Engineer: The target is a HIT domain-containing protein, or possibly one domain of it: MKRLWAPWRGEYIRAASARCRAGEKQCLFCALRRSRDDETDLVLCRDELAFAVLNRFPYNNGHLMVAPNRHVAAYDRLRPAETAAIDALVQRAIRALRRDARPHGFNVGMNLGRVAGAGEDTHLHVHVVPRWNGDTNFMPALAGTKVMSEHLQETRRRLRPLMLEKTERRRPALPLKKEGLKGTGLKER

The starting minibinder is: QEPEVRVFTVDTREEAVAVIRKYDPDFDPELVFQFPNPGGLSVKMFEKDGKWKVILFGPSSAFRQ

Backbone model:
């Protein structure tokens, strides 16, 4: 069954069956951690305890996830070093996304418990979703699945070197008051 | 799995929520933002021109209920 494959088709099945050991057979993130083809699997970078990967079915362009290397489902069972590694990668992802595409803001968070599909084994992950004013009606998915696949590969190519810039501070950020990040209310412009 | 997009236009917000809940029974329209599960649906719901639009994007398996 496996694989054979199309760039998009069967990525969960291919990843689960080709690289997982018995106890991790159906975990997408365990398979992505062990991937031998980071470009096809959209893995952006790997640190000692955590890694970053683009979401293949993104909410917005640049939607990525950060996960611990260890197969763990519960946030309160992360080790302190894992929490720190995840936070560091999330910060690097935000800086990389700002440099790449200048989003107006971000949604960062996790689905924990029943809302996150409690009936299935899950591997903890933090979503980082760049946002732009008016993006609720922006539909990159309406451009078709082939266009989206090519777009994801290009996005990975741009973001990966930005994710690998350790300790380097970004150039001064874009002015936050430029067009309404500021506070005329609860959300920017 | 092959990516799939489905678009619905309905008359009311309640109908839009009902469409989404066919595929995501735990969908809560009162949340400001819901992160899709990996391999699950990305959902956009909004009002335009007096109608409600729903856009669902995800793997084909996410549409089988």
């Amino acid at each position: 069954m496996k694989r054979l494959w199309a760039p998009w088709r069967g990525e969960y099945i291919r990843a689960a069956s080709a690289r997982c050991r018995a106890g991790e057979k159906q975990c997408l993130f365990c398979a992505l951690r062990r991937s031998r083809d980071d470009e096809t699997d959209l893995v952006l970078c790997r640190d000692e305890l955590a890694f970053a990967v683009l979401n293949r079915f993104p909410y917005n362009n640049g939607h990525l996830m950060v996960a611990p290397n260890r197969h763990v489902a519960a946030y309160d069972r992360l080790r302190p070093a894992e929490t720190a590694a995840i936070d560091a990668l999330v910060q690097r992802a935000i800086r990389a996304l700002r440099r790449d595409a200048r989003p107006h803001g971000f949604n960062v968070g996790m689905n924990l418990g029943r809302v996150a599909g409690a009936g299935e084994d899950t591997h903890l992950h933090v979503h980082v979703v760049p946002r732009w004013n008016g993006d609720t009606n922006f539909m990159p998915a309406l451009a078709g699945t082939k266009v989206m696949s090519e777009h994801l590969q290009e996005t990975r190519r741009r973001l990966r070197p930005l994710m690998l810039e350790k300790t380097e501070r970004r150039r001064p950020a874009l002015p936050l008051k430029k067009e309404g990040l500021k506070g005329t209310g609860l959300k920017e412009r | 799995q092959e990516p799939e997009v489905r678009v619905f236009t309905v008359d009311t917000r309640e109908e839009a929520v009902a469409v989404i809940r066919k595929y995501d029974p735990d969908f809560d329209p009162e949340l400001v933002f819901q992160f899709p599960n990996p391999g699950g649906l990305s959902v956009k719901m909004f009002e335009k021109d007096g109608k409600w639009k729903v856009i669902l994007f995800g793997p084909s398996s996410a549409f089988r209920q």

Analyst: Every structure and binding outcome here is a computed prediction, with no measurement behind it.

Engineer: What does Phe57Tyr do in the binder's third strand?

Analyst: The starting design has no reliable pose, so Phe57 has no assignable contacts. The variant scores about level with it. Adding a hydroxyl leaves the pose unresolved, and the start remains the reference.

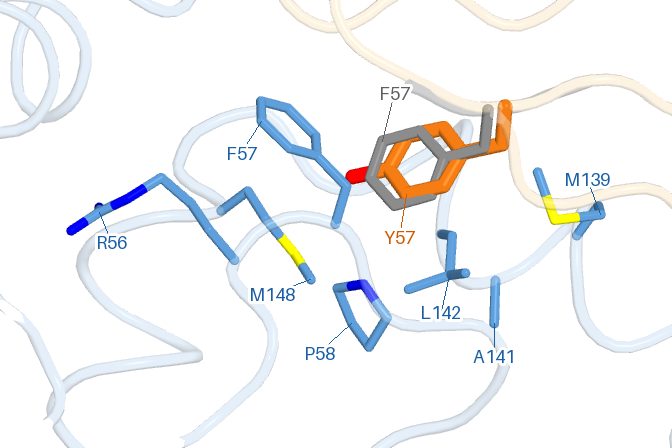
Binder Phe57Tyr near target Arg56, Phe57, Pro58 and Met139, with the old side chain gray, the new one orange and target residues blue. Dashes in these pictures mark polar contacts in a single prediction; some don't hold up in repeat predictions, and the text doesn't count them.

Engineer: And Pro38Ala, in a binder loop?

Analyst: Pro38 likewise has no known partners. This variant comes out ahead in the prediction and becomes the reference. A pose emerges, with Ala38 against the target's Phe29, Met65 and His125. Removing the proline ring may free the loop to fit this largely nonpolar patch.

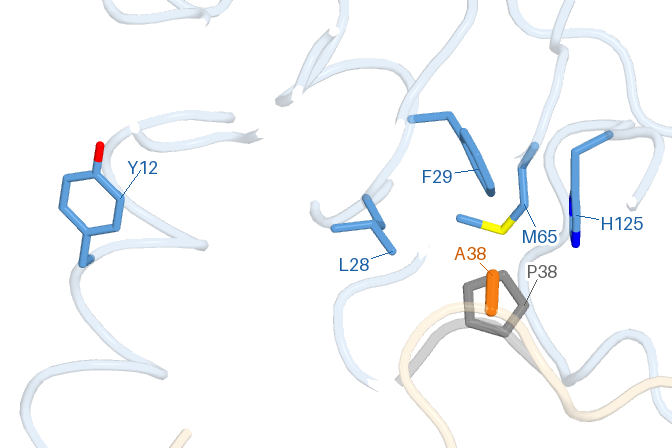
Binder Pro38Ala with target Phe29, Met65 and His125.

Engineer: What about Ser42Ala, in the second strand?

Analyst: Ser42 hydrogen-bonds to the backbone of the target's Phe57. The variant ranks far worse, so serine stays. No dependable pose remains, which suggests that this arrangement relies on the hydroxyl that alanine lacks.

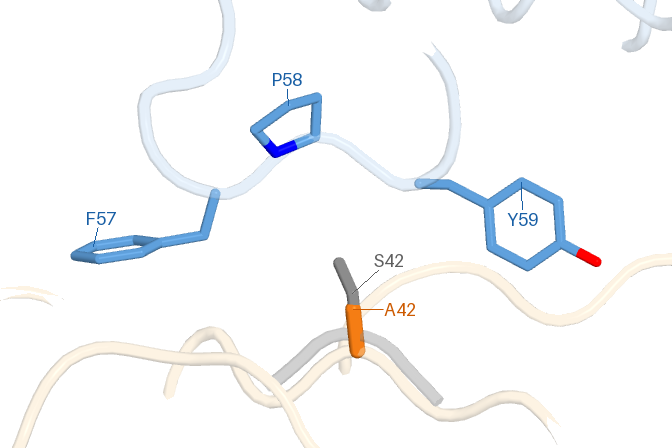
Binder Ser42Ala laid onto the reference pose, with target Phe57, Pro58 and Tyr59.

Engineer: Suppose Ser42Ala comes together with Gly39Lys, Ile55Leu and Phe57Asn.

Analyst: Ser42 has that same bond, Gly39 grazes the target's Leu28 and Phe57, and Ile55 rests on its Met139. The binder's Phe57 lies against target Phe57, Pro58 and Met148. The combination is predicted to improve binding, and all four substitutions enter the reference.

The pose shifts. Lys39 has no steady partner, Ala42 meets target Tyr59, and Leu55 keeps Met139. Asn57 touches target Phe57 and Met139 and hydrogen-bonds to the backbone of Pro58. Elsewhere, the binder's Pro36 takes over from Phe35 in bonding to target Asn111, and trades its hydrogen bond with His127 for packing. Binder Lys44 gains a bond to the Tyr59 backbone, while Ala38 leaves Phe29. The new bonds may make the serine dispensable, but no single substitution can take the credit.

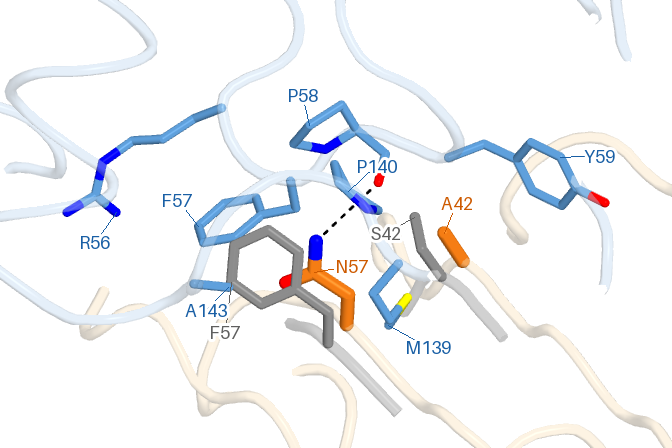
Binder Phe57Asn and Ser42Ala with target Phe57, Pro58, Tyr59 and Met139.

Engineer: How do Glu2Ala, Phe33Tyr, Phe35Ile and Asn57Ser fare together?

Analyst: Glu2 only brushes the target's Arg9. Phe33 sits against its Tyr59, Asn107 and Val129, and Phe35 covers Asn107, Val108, Gly109, His127 and Val129. Asn57 has the contacts just described. The variant falls far behind in the prediction and is dropped. The model cannot place it reliably. Isoleucine may cover the target's strands less well than a flat ring, and serine may not reach Pro58, but the causes cannot be separated here.

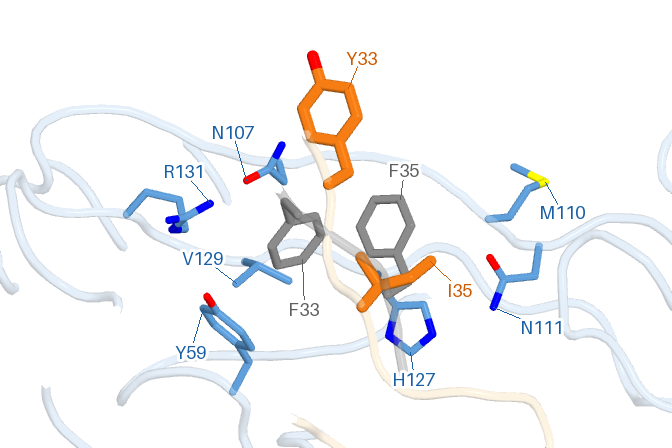
Binder Phe33Tyr and Phe35Ile laid onto the reference pose, with target Tyr59, Asn107, His127 and Val129.

Engineer: What happens with Met45Trp?

Analyst: Met45, in the second strand, has no lasting contact with the target. The variant scores below the reference and is set aside. Trp45 finds no partner either, and the binder's Ala42 loses its packing on target Tyr59. The bulky ring may disturb the strand's seating indirectly.

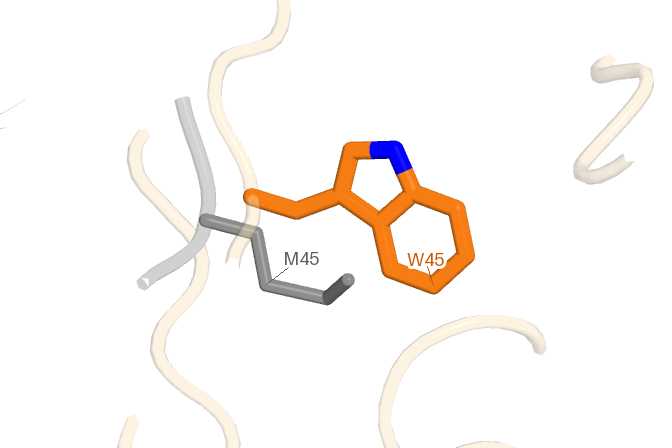
Close-up of binder Met45Trp, with no target residue near enough to draw.

Engineer: And Ser60Lys?

Analyst: Ser60 is a loop residue without a steady target partner. The variant is less likely to bind, by the model, so serine is kept. Lysine also makes no steady contact, and the interface offers no explanation for the decline.

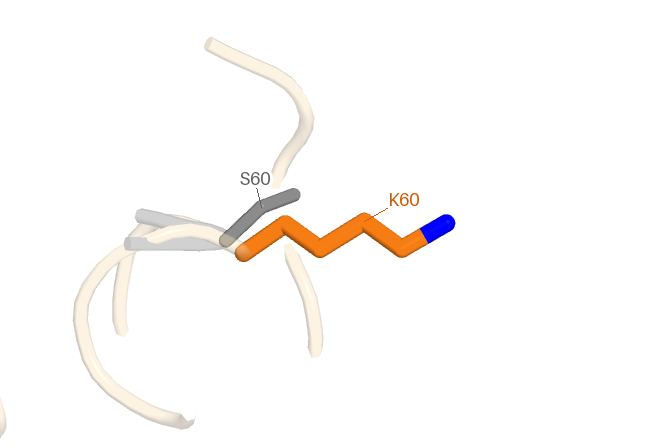
Close-up of binder Ser60Lys, with no target residue near enough to draw.

Engineer: What does Phe33Tyr do by itself?

Analyst: The Phe33 ring nestles against the target's Tyr59, Asn107 and Val129. The substitution is predicted to impair binding severely and is rejected. One added hydroxyl is enough to lose the pose, probably because the site lacks room or a hydrogen-bond partner for it. This alone could account for the result of the earlier combination containing it.

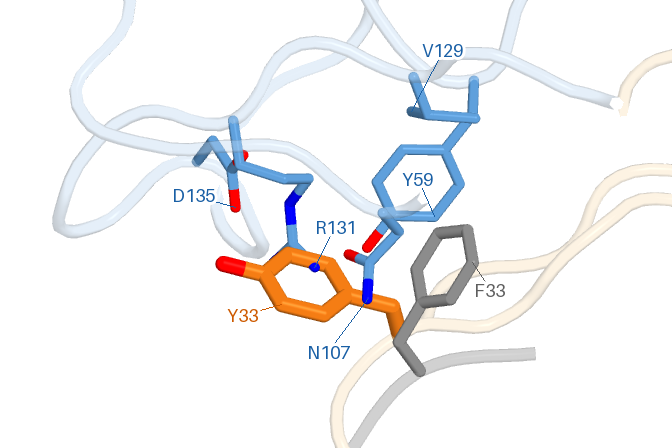
Binder Phe33Tyr laid onto the reference pose, with target Tyr59, Asn107 and Val129.

Engineer: How about Lys44Gln, in the second strand?

Analyst: Lys44 hydrogen-bonds to the target's Asn60 and to the backbones of Tyr59, Asp135 and Phe138. It also packs along Tyr59, Thr136, Phe138 and Met139. The variant ranks worse, and lysine stays. The pose moves, and Gln44 keeps only the bond and packing with Tyr59. A shorter, neutral side chain probably cannot bridge the two target loops as lysine's ammonium group does.

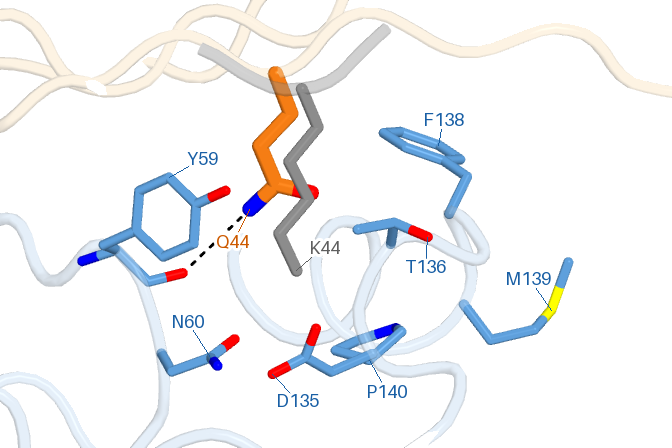
Binder Lys44Gln with target Tyr59, Asn60, Asp135 and Phe138.

Engineer: What if Lys44Arg is combined with Glu4Tyr, Phe46Leu and Pro59Ser?

Analyst: Lys44 holds that network, and Phe46 leans on the target's Asn137. Pro59 rests on the target's Phe57, which Glu4 just skims. This variant scores far below the reference and is discarded. It has no trustworthy pose. Arginine keeps the charge, but its broad tip may not fit where lysine's does. The other three substitutions could equally be responsible.

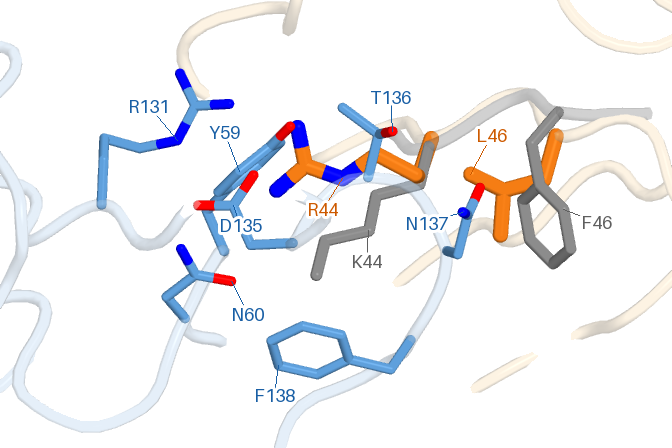
Binder Lys44Arg and Phe46Leu laid onto the reference pose, with target Tyr59, Asn60, Asp135 and Asn137.

Engineer: What comes of Asp26Met?

Analyst: Asp26, in a loop, makes only glancing contact with the target's Arg114. The variant is more likely to bind, by the model, and becomes the reference. Met26 lightly touches both Arg114 and Val115. A flexible nonpolar chain may suit valine and the arginine's hydrocarbon stem, though such faint contacts make that tentative.

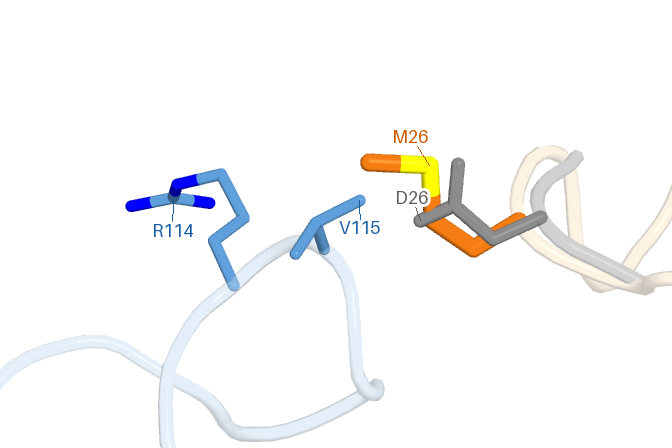
Binder Asp26Met with target Arg114 and Val115.

Engineer: And Gln1Met, Pro3Val, Phe35Tyr and Ala38Ile together?

Analyst: Gln1 has no steady partner, Pro3 lies on the target's Phe57, and Phe35 covers the strand surface from Asn107 to Gly109, plus His127 and Val129. Ala38 now packs against target Ala118 and shares a backbone-to-backbone hydrogen bond with Gly117. The set comes out far behind in the prediction and is not kept. No convincing pose is found. Extra bulk at binder position 35 or 38 could crowd these close contacts, but neither substitution is isolated.

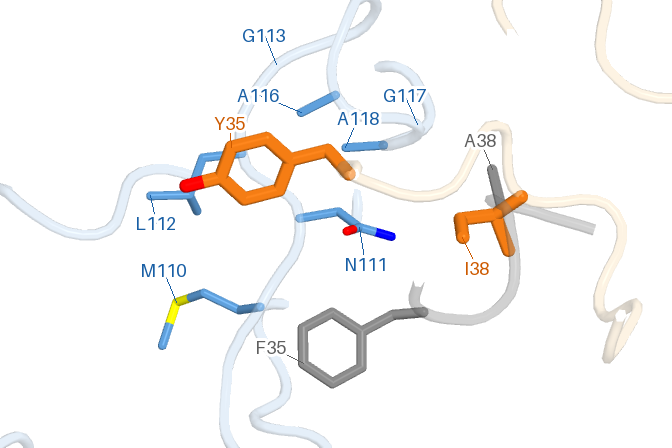
Binder Phe35Tyr and Ala38Ile laid onto the reference pose, with target Asn111, Gly117 and Ala118.

Engineer: What does reversing a charge with Glu4Lys do?

Analyst: In the current reference, this loop glutamate has no consistent target contact. The variant ranks better and takes over as the reference. The pose shifts, yet Lys4 has no steady partner either, so direct contacts do not explain the gain.

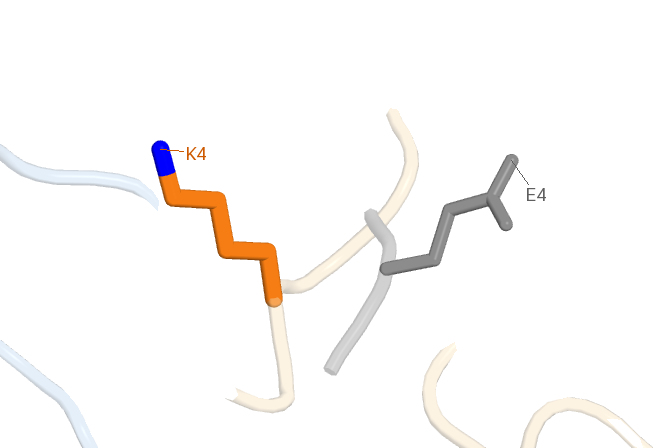
Close-up of binder Glu4Lys, with no target residue near enough to draw.

Engineer: What about Arg64Ser, near the binder's C-terminus?

Analyst: Arg64 just grazes the target's Glu11. The prediction is essentially unchanged, and the reference stands. Ser64 has no steady contact, while the binder's Val5 picks up packing on target Met139. The arginine's touch appears to add little, or the new packing offsets its loss.

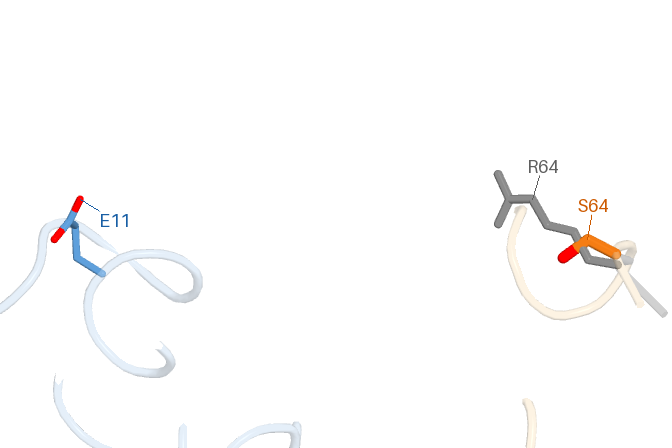
Binder Arg64Ser with target Glu11.

Engineer: And Arg64Phe?

Analyst: This replaces the same arginine at the edge of target Glu11. The variant ranks far worse, so arginine remains. Phe64 finds no stable partner, and the pose shifts. Since serine is tolerated, losing the charge is an unlikely explanation. The large nonpolar ring may instead favor a different arrangement.

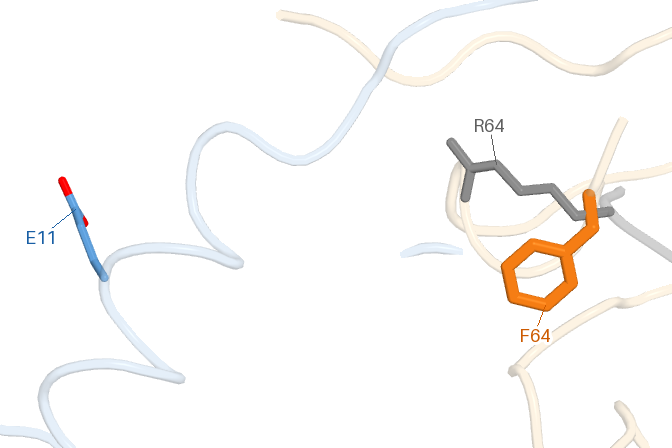
Binder Arg64Phe with target Glu11.

Engineer: Which design is best overall?

Analyst: It carries Glu4Lys, Asp26Met, Pro38Ala, Gly39Lys, Ser42Ala, Ile55Leu and Phe57Asn. It ranks far above the start and has a confidently predicted interface.

Its sequence is: QEPKVRVFTVDTREEAVAVIRKYDPMFDPELVFQFPNAKGLAVKMFEKDGKWKVLLNGPSSAFRQ

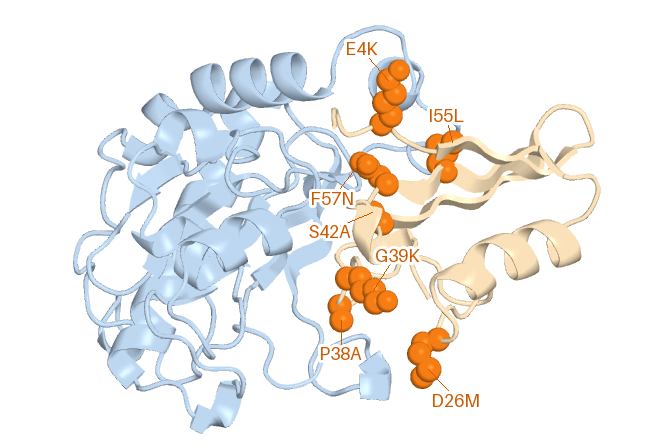
The whole final complex, with the target pale blue, the binder pale orange and side chains that differ from the start as orange spheres.

Engineer: So what does this target want from a binder?

Analyst: The predictions favor a closely fitted loop on the target's strands. Binder Phe33 covers target Tyr59, Asn107 and Val129, with Phe35 alongside reaching Gly109 and His127. Pro36 packs on target His63 and His127 and bonds through its backbone to Asn111. A small alanine at 38 lies against target Gly117 and Ala118.

They also favor lysine at binder position 44, bonding to target Asn60 and the backbones of Tyr59 and Asp135. Nearby, binder Ala42 meets Tyr59, and Phe46 and Leu55 provide nonpolar packing around target Phe138. Binder Asn57 bonds to the backbone of target Pro58 and joins Pro3 and Pro59 around the target's Phe57. At the rim, binder Met26 rests on Val115 and Glu2 bonds to Ser149. Evidence is strongest for positions 33, 38, 44 and 26, each changed alone.

The predictions argue against a hydroxyl on the ring at 33, glutamine at 44, proline at 38, and removing the Ser42 hydroxyl without accompanying changes. They also disfavor tryptophan at 45, lysine at 60 and phenylalanine at 64, while favoring lysine at 4, so even positions with little or no target contact need care.